# Fitting a minibinder to a helical patch on an NTF2 family protein

A leucine on a helix of the target, with an alanine on one side and an aspartate on the other, puts oily surface right beside negative charge. The target is a nuclear transport factor 2 family protein from Rhizobium leguminosarum, and the binder is an 87-residue helical miniprotein.

Target sequence: MQSSAAAILERWSEAERRGSALDLLEVLADQFVGVGPVGFVLSRETWVARFADGWAYESLVLDDVTFRGAGDWRIGVGTVSQEGVFQGRRTEGRFRATFVLDIGHGKVVAIQFTPIAEPPKTVKT

Starting binder sequence: MRRSPEEIIRRFLEALDRARARDFGLSEERFARFKRRIESLYRAAREDPEKSRGPRGAKRVLYRLQMAAAEGGPEGLRLLRRIMEEA

Predicted starting complex, target first:
């Protein structure tokens, strides 16, 4: 039962790592919405199109994922660490990620990434 | 050994011509729109062969086909996967 939510996220993360449009289209709900770390709102189609636009993962790691919710719905919260290349340029990022999961249909319904911010460390005490 | 993107699209259209809207869980109107979308991709791939040449061009055309196939719902994606996996 817990493995249903974790299994959906594993399918999603594998599809992302492979850049597989078919695998993503099968695990993302029809009404999927994704919000990237800069704040762009992406449909299922535009989320999948990232790979055609030149994004490729070198790594994608989910850590410390916890689930909450009841019935057919779960909210997952965890840390996403990623490295990738966009049109020859390396990038990396670390985000707090929220996932909305429909475990009744085995789908990811929403993703939100938020950059993990740290306050400045220059304060003396 | 691998089918060209144009041949994959053509085979997809052939399968759609034999199918019914209800095979995809679509209304007649939405199924007709779906078929027209695939036909448009086929024409575009044929009319701009330089953009469908080589591995990058083929990849881009296949990505567009995969996005369009999703308009046929789960059955659209399943059909496309079957055609792409045939030797």
């Amino acid at each position: 039962m817990q493995s249903s939510a974790a299994a959906i996220l594993e399918r999603w993360s594998e599809a992302e790592r492979r850049g597989s449009a078919l695998d993503l289209l099968e695990v993302l709900a029809d009404q999927f919405v994704g919000v990237g770390p800069v704040g762009f709102v992406l449909s299922r189609e535009t989320w999948v199109a990232r790979f055609a636009d030149g994004w490729a993962y070198e790594s994608l790691v989910l850590d410390d994922v916890t689930f909450r919710g009841a019935g057919d719905w779960r909210i997952g919260v965890g840390t996403v660490s990623q490295e990738g290349v966009f049109q020859g340029r390396r990038t990396e990022g670390r985000f707090r990620a929220t996932f909305v999961l429909d475990i009744g249909h085995g789908k990811v319904v929403a993703i939100q990434f938020t950059p993990i911010a740290e306050p400045p460390k220059t304060v003396k005490t | 050994m691998r089918r060209s993107p144009e041949e994959i699209i053509r085979r997809f259209l052939e399968a759609l011509d034999r199918a019914r809207a209800r095979d995809f869980g679509l209304s007649e109107e939405r199924f007709a729109r779906f078929k027209r979308r695939i036909e448009s991709l086929y024409r575009a791939a044929r009319e701009d062969p330089e953009k469908s040449r080589g591995p990058r061009g083929a990849k881009r055309v296949l990505y567009r086909l995969q996005m369009a196939a999703a308009e046929g719902g789960p059955e659209g994606l399943r059909l496309l996967r079957r055609i792409m996996e045939e030797a």

All structures and effects here are computed, and none has been confirmed by experiment. Each variant is built on, and compared with, the best design so far, called the incumbent.

## Helices 4 and 5 of the binder

What does L80F/R81L/M84L do on helix 5?

Result: The calculation disfavors it. In the starting design, binder R81 lies against target L22 and forms salt bridges with D23 and E26, while binder M84 only grazes L22 and L80 has no steady contact. The variant cannot be placed reliably on the target. Leucine cannot form those salt bridges, a plausible cost, though the mutations are not separated.

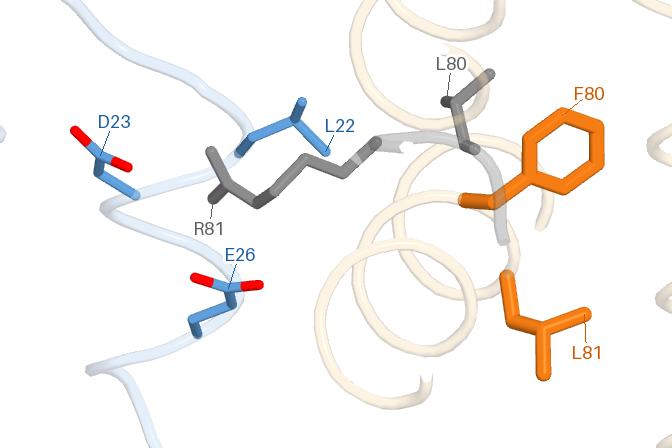
R81L and L80F overlaid on the earlier pose near target L22, D23 and E26, with old side chains gray, new ones orange and target residues blue. Only one of the repeated predictions is pictured each time, with dashes for its possible hydrogen bonds; the text follows the consensus of the predictions, so the two can differ.

How does Q66E/M67L/L77I fare across the two helices?

Result: Predicted affinity is lower. Binder Q66 touches target A21 and L22 and hydrogen-bonds to the L22 backbone, M67 meets target E45 and V48, and L77 covers target L22 and L25. With all of them changed, the model finds no dependable arrangement. Either the added charge or the altered branching could be responsible.

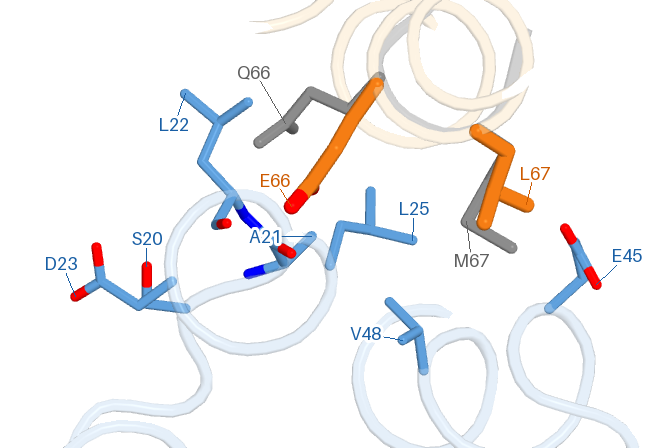
Q66E and M67L on the earlier pose, among target A21, L22, L25, E45 and V48.

And Y63M/L77M/M84I?

Result: The modelled interaction gets weaker, with the binder's position left uncertain. The ring of binder Y63 rests on target A21, F51 and A52, and the residue hydrogen-bonds to the G19 backbone. Methionine offers neither ring nor hydroxyl, but the changes at 77 and 84, both facing target L22, may also contribute.

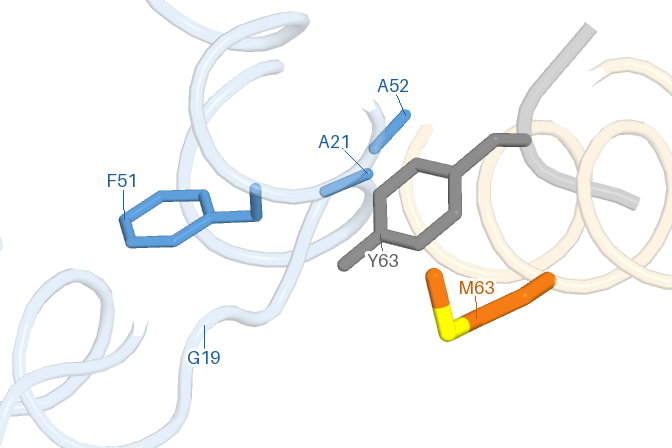
Y63M superimposed on the earlier pose beside target G19, A21, F51 and A52.

## The far end of helix 4

What happens with Q66S alone?

Result: This variant is disfavored by the calculation. Serine is much shorter than glutamine and may fall short of target L22, where Q66 makes its backbone hydrogen bond. No trustworthy complex emerges to check that idea.

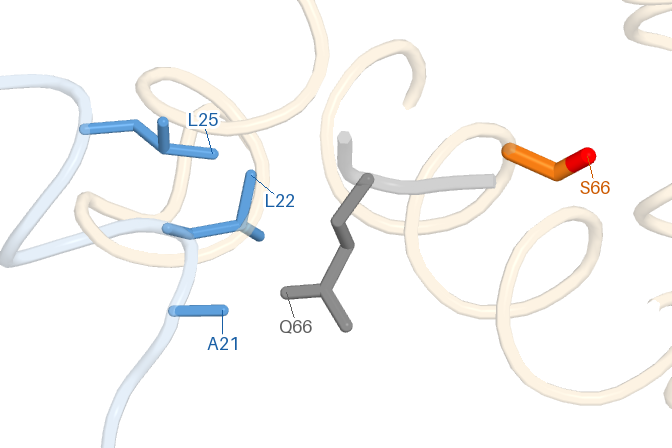
Q66S set on the earlier pose near target A21, L22 and L25.

What does the charge reversal E71R bring?

Result: It gives a lower predicted affinity. Binder E71 has no steady contact with the target, yet arginine here leaves the docking unresolved. The contacts do not explain this.

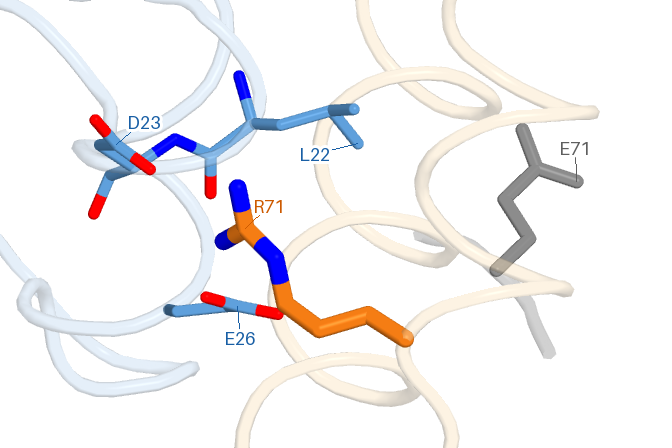
E71R on the earlier pose, with target L22, D23 and E26.

How do the mutations behave together in Q66S/M67L/E71R?

Result: Again the modelled interaction is weaker. Adding leucine at binder 67, where methionine reaches target E45 and V48, does not make up for the other two mutations, and the placement stays doubtful. The starting design remains the incumbent.

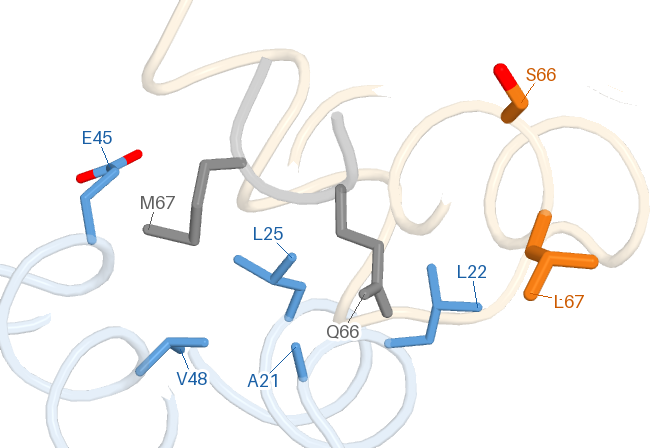
Q66S and M67L overlaid on the earlier pose near target A21, L22, L25, E45 and V48.

## The rim and its neighbors

What is the effect of P74E, at the start of helix 5?

Result: Predicted affinity is higher, and the variant becomes the incumbent. The binder's proline makes no steady contact, whereas glutamate forms a salt bridge with K107 on a target strand. This added charge pair probably accounts for the gain.

The modelled contacts also shift nearby. Binder Y63 now sits on target A21, A49 and A52 without its G19 hydrogen bond, M67 also reaches target L25, and L77 also reaches target E26.

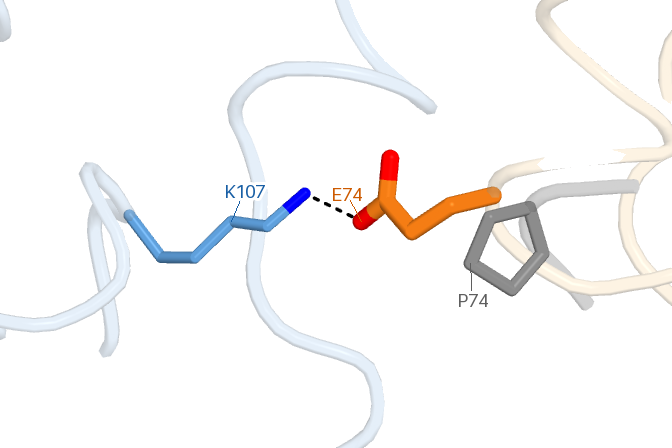
P74E with target K107.

How does Q66S fare with E74 in place?

Result: The calculation strongly disfavors it. Binder Q66 still touches target A21 and L22 and holds the L22 backbone in this incumbent, and shortening it again leaves no reliable complex. E74 is evidently not enough to compensate.

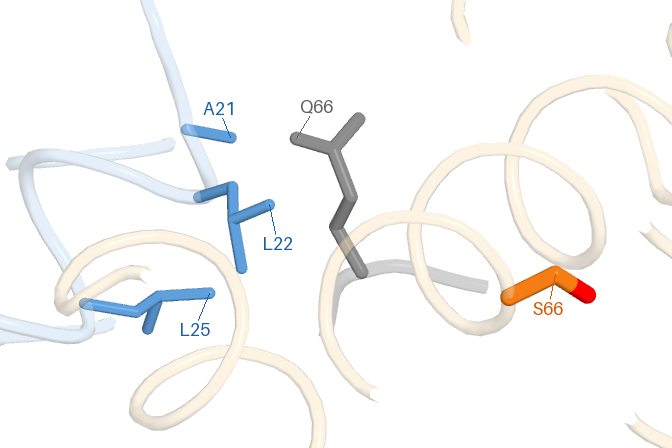
Q66S superimposed on the earlier pose beside target A21, L22 and L25.

What about P5I, on helix 1?

Result: Predicted affinity is essentially unchanged, so the mutation is not kept. Neither proline nor isoleucine here makes steady contact with the target. Binder Y63 loses its contact with target A21, at no apparent cost.

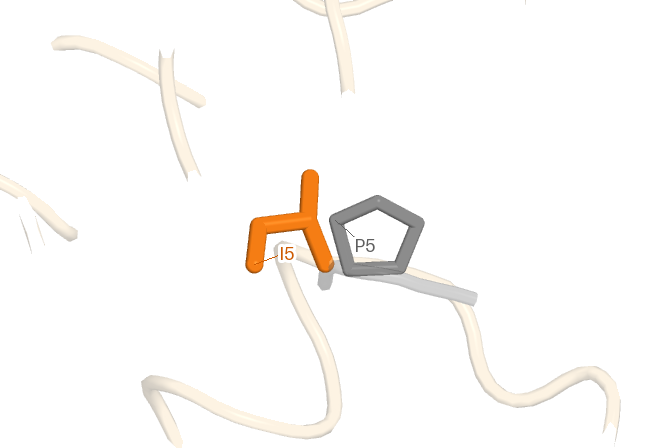
P5I, with no target residue close enough to be drawn.

What follows from M67L/R78E/M84E?

Result: The modelled interaction gets much weaker, and the binder has no well-defined position. Binder M67 spans target L25, E45 and V48, while R78 just brushes target E26 and M84 target L22. The new glutamates may be repelled by the target's acidic D23 and E26, although M67L could share the blame.

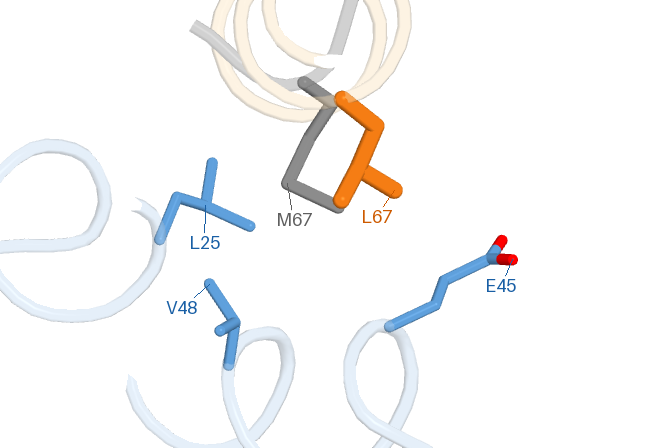
M67L with target L25, E45 and V48.

How is R60Y, on helix 4, received?

Result: Predicted affinity is far lower. Binder R60 has no steady target contact, yet with tyrosine in its place the model cannot settle on a complex. The contacts offer no reason.

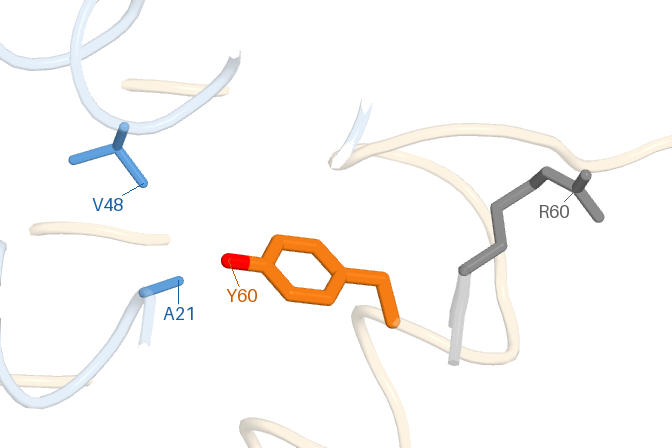
R60Y on the earlier pose near target A21 and V48.

## The face over target A21, L22 and L25

What does L77V do on helix 5?

Result: The calculation disfavors it by a wide margin. Binder L77 reaches target L22, L25 and E26. Valine is also hydrophobic, but it is shorter and less suited to a helix, so it probably fills this space poorly. Its docking is too uncertain to show contacts.

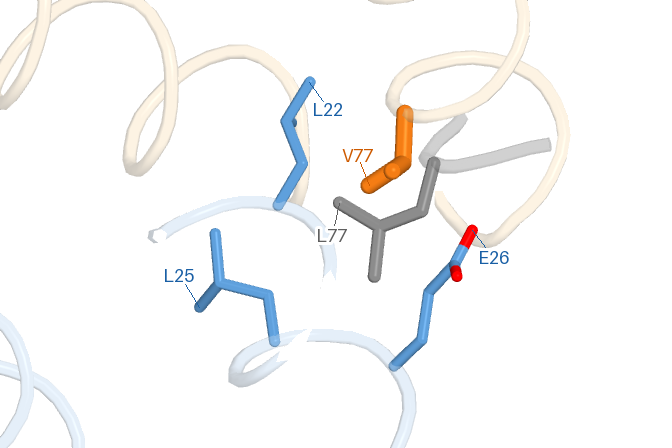
L77V with target L22, L25 and E26.

What comes of E39R/Q66L/M67I?

Result: A large drop in predicted affinity follows, with no credible placement. Binder E39, on helix 2, has no steady contact. Leucine at 66 lacks glutamine's hydrogen-bonding amide, and isoleucine at 67 lacks methionine's flexible reach toward target L25, E45 and V48. Their separate effects are unknown.

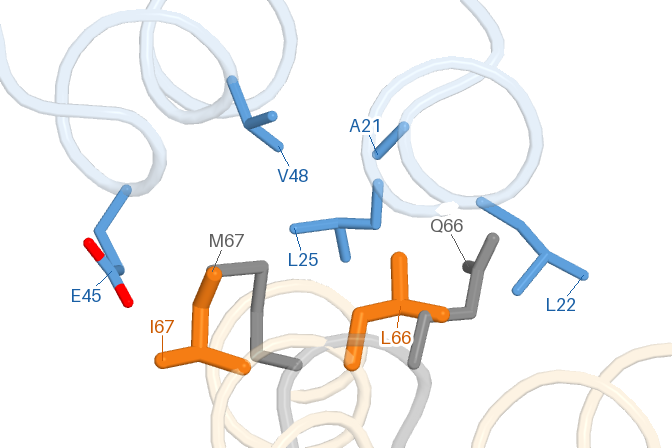
Q66L and M67I among target A21, L22, L25, E45 and V48.

And Q66E by itself?

Result: The modelled interaction is far weaker, and the complex is poorly defined. Glutamate matches glutamine in size but is charged and cannot donate a hydrogen bond. It likely sits badly against target A21 and L22, close to the acidic D23.

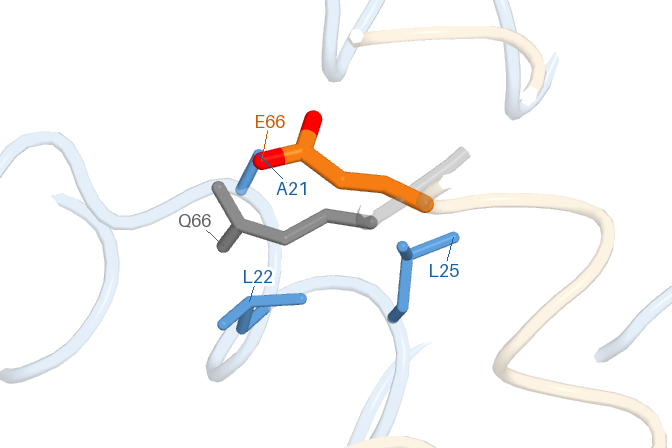
Q66E with target A21, L22 and L25.

How does Y63F/Q66S/G72A fare on helix 4?

Result: It is strongly favored by the calculation and becomes the incumbent, keeping E74. Binder F63 retains the tyrosine's contacts with target A21, A49 and A52 and adds V48. S66 touches only target A21, giving up L22 and its backbone hydrogen bond, while binder L80 now meets L22. Position 72 makes no steady contact before or after, though alanine generally steadies a helix better than glycine.

Q66S alone is disfavored in both earlier backgrounds, so its effect seems to depend on its companions. Perhaps the smaller side chains let the helices settle differently, but no single mutation can take the credit.

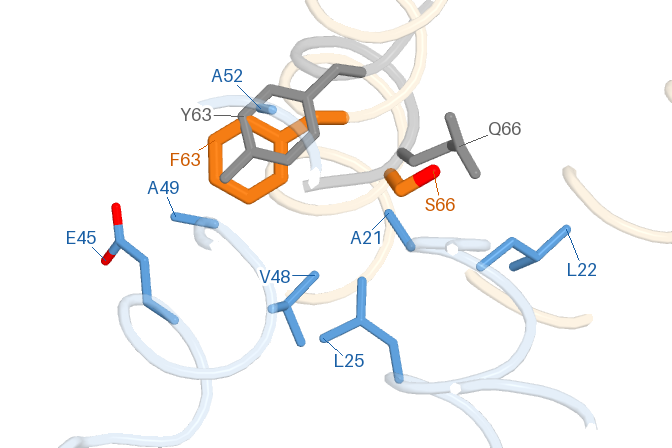
Y63F and Q66S with target A21, L22, L25, E45, V48, A49 and A52.

## The two ends of the hydrophobic patch

What happens with F63L?

Result: The modelled interaction weakens. Leucine keeps target A21 and A52 but loses V48 and A49. The broad ring appears to bridge the target's two helices better than this smaller side chain.

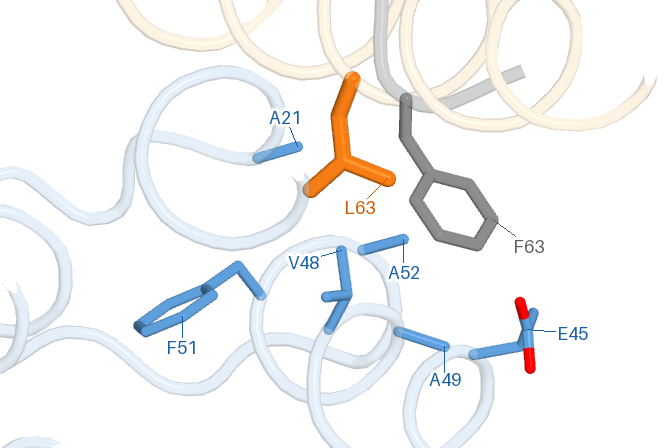
F63L with target A21, E45, V48, A49, F51 and A52.

What does L77H change?

Result: Predicted affinity falls sharply. Histidine keeps leucine's contacts with target L22 and L25 and adds E26, but binder A70 leaves target L25 and the salt bridge from E74 to target K107 disappears. A rigid, polar ring seems to fit poorly here and displace its neighbors. An added contact need not mean a better fit.

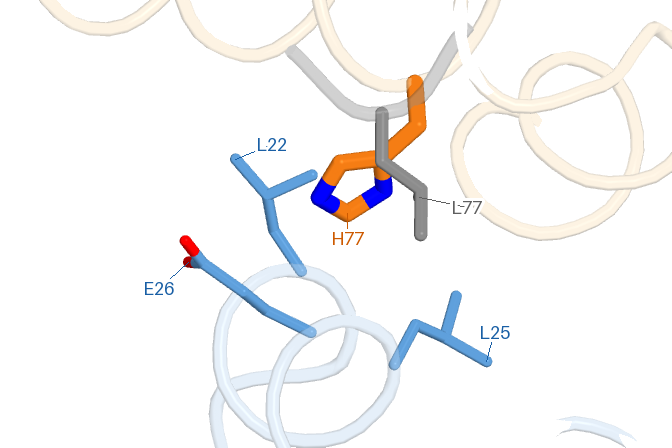
L77H with target L22, L25 and E26.

How does F63I compare?

Result: The calculation disfavors it. Isoleucine touches target A21, F51 and A52 but misses V48 and A49, and binder M67 comes away from target L25. As with leucine, hydrophobicity alone does not appear to replace the ring's shape.

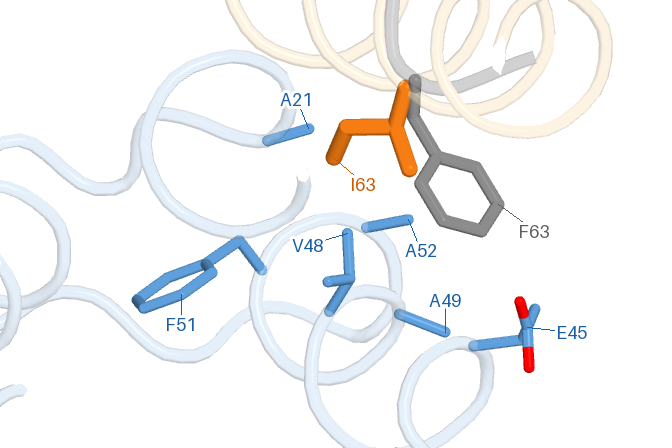
F63I with target A21, E45, V48, A49, F51 and A52.

What is the effect of R81F?

Result: The modelled interaction gets much weaker, and no reliable arrangement is found. Arginine at binder 81 suits both sides of its surroundings, with a hydrocarbon stem for target L22 and a positive tip for D23 and E26. Phenylalanine cannot pair with those acids, which is the likely cost and fits the earlier variant containing R81L.

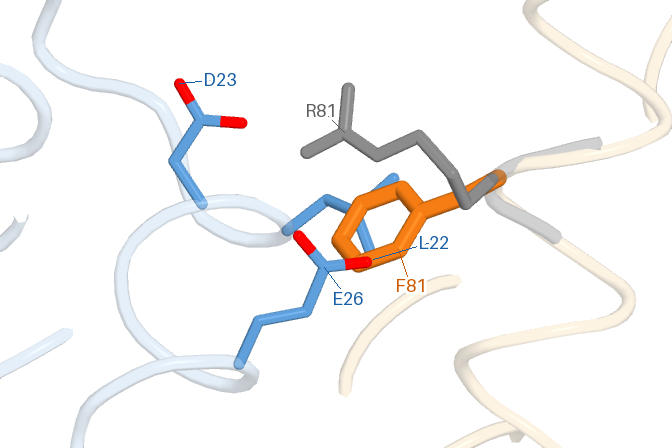
R81F overlaid on the earlier pose near target L22, D23 and E26.

## The whole interface

The best design overall carries Y63F/Q66S/G72A/P74E. Its predicted affinity is far higher than that of the start, and its interface is modelled with confidence.

Final binder sequence: MRRSPEEIIRRFLEALDRARARDFGLSEERFARFKRRIESLYRAAREDPEKSRGPRGAKRVLFRLSMAAAEAGEEGLRLLRRIMEEA

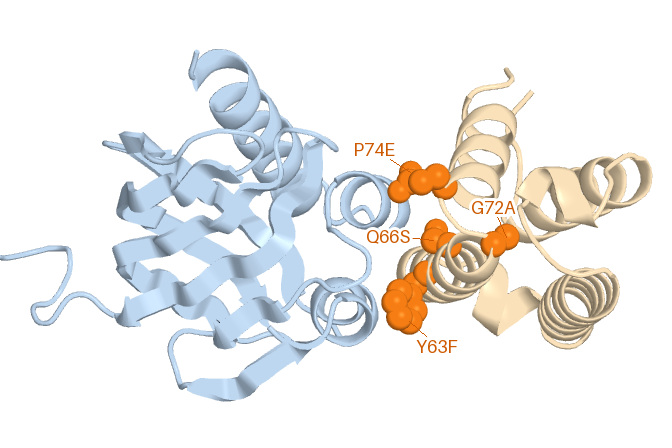
The final complex, with the target pale blue, the binder pale orange and side chains that differ from the start as orange spheres.

What does this target want from a binder?

The predictions favor a hydrophobic center with matched charges at its edge. At binder 63 they favor an aromatic ring, with phenylalanine spanning target A21, V48, A49 and A52 better than leucine or isoleucine. At 77 they favor leucine over valine or histidine for covering target L22 and L25. Binder M67 and A70 also rest on target L25, and L80 on L22, though these positions are not tested singly.

At the edge, the predictions favor arginine at binder 81 for target D23 and E26, and glutamate at 74 for target K107. Binder K59 adds a hydrogen bond to the target's G19 backbone in the final model. Position 66 depends on context, since serine is favored only together with F63 and A72, and glutamine is otherwise preferred.

The calculations argue against an acid at binder 66, a hydrophobic replacement for R81, and a shorter or polar side chain at 77. They also caution against treating positions without steady contacts as free to change, because R60Y and E71R each lower predicted affinity.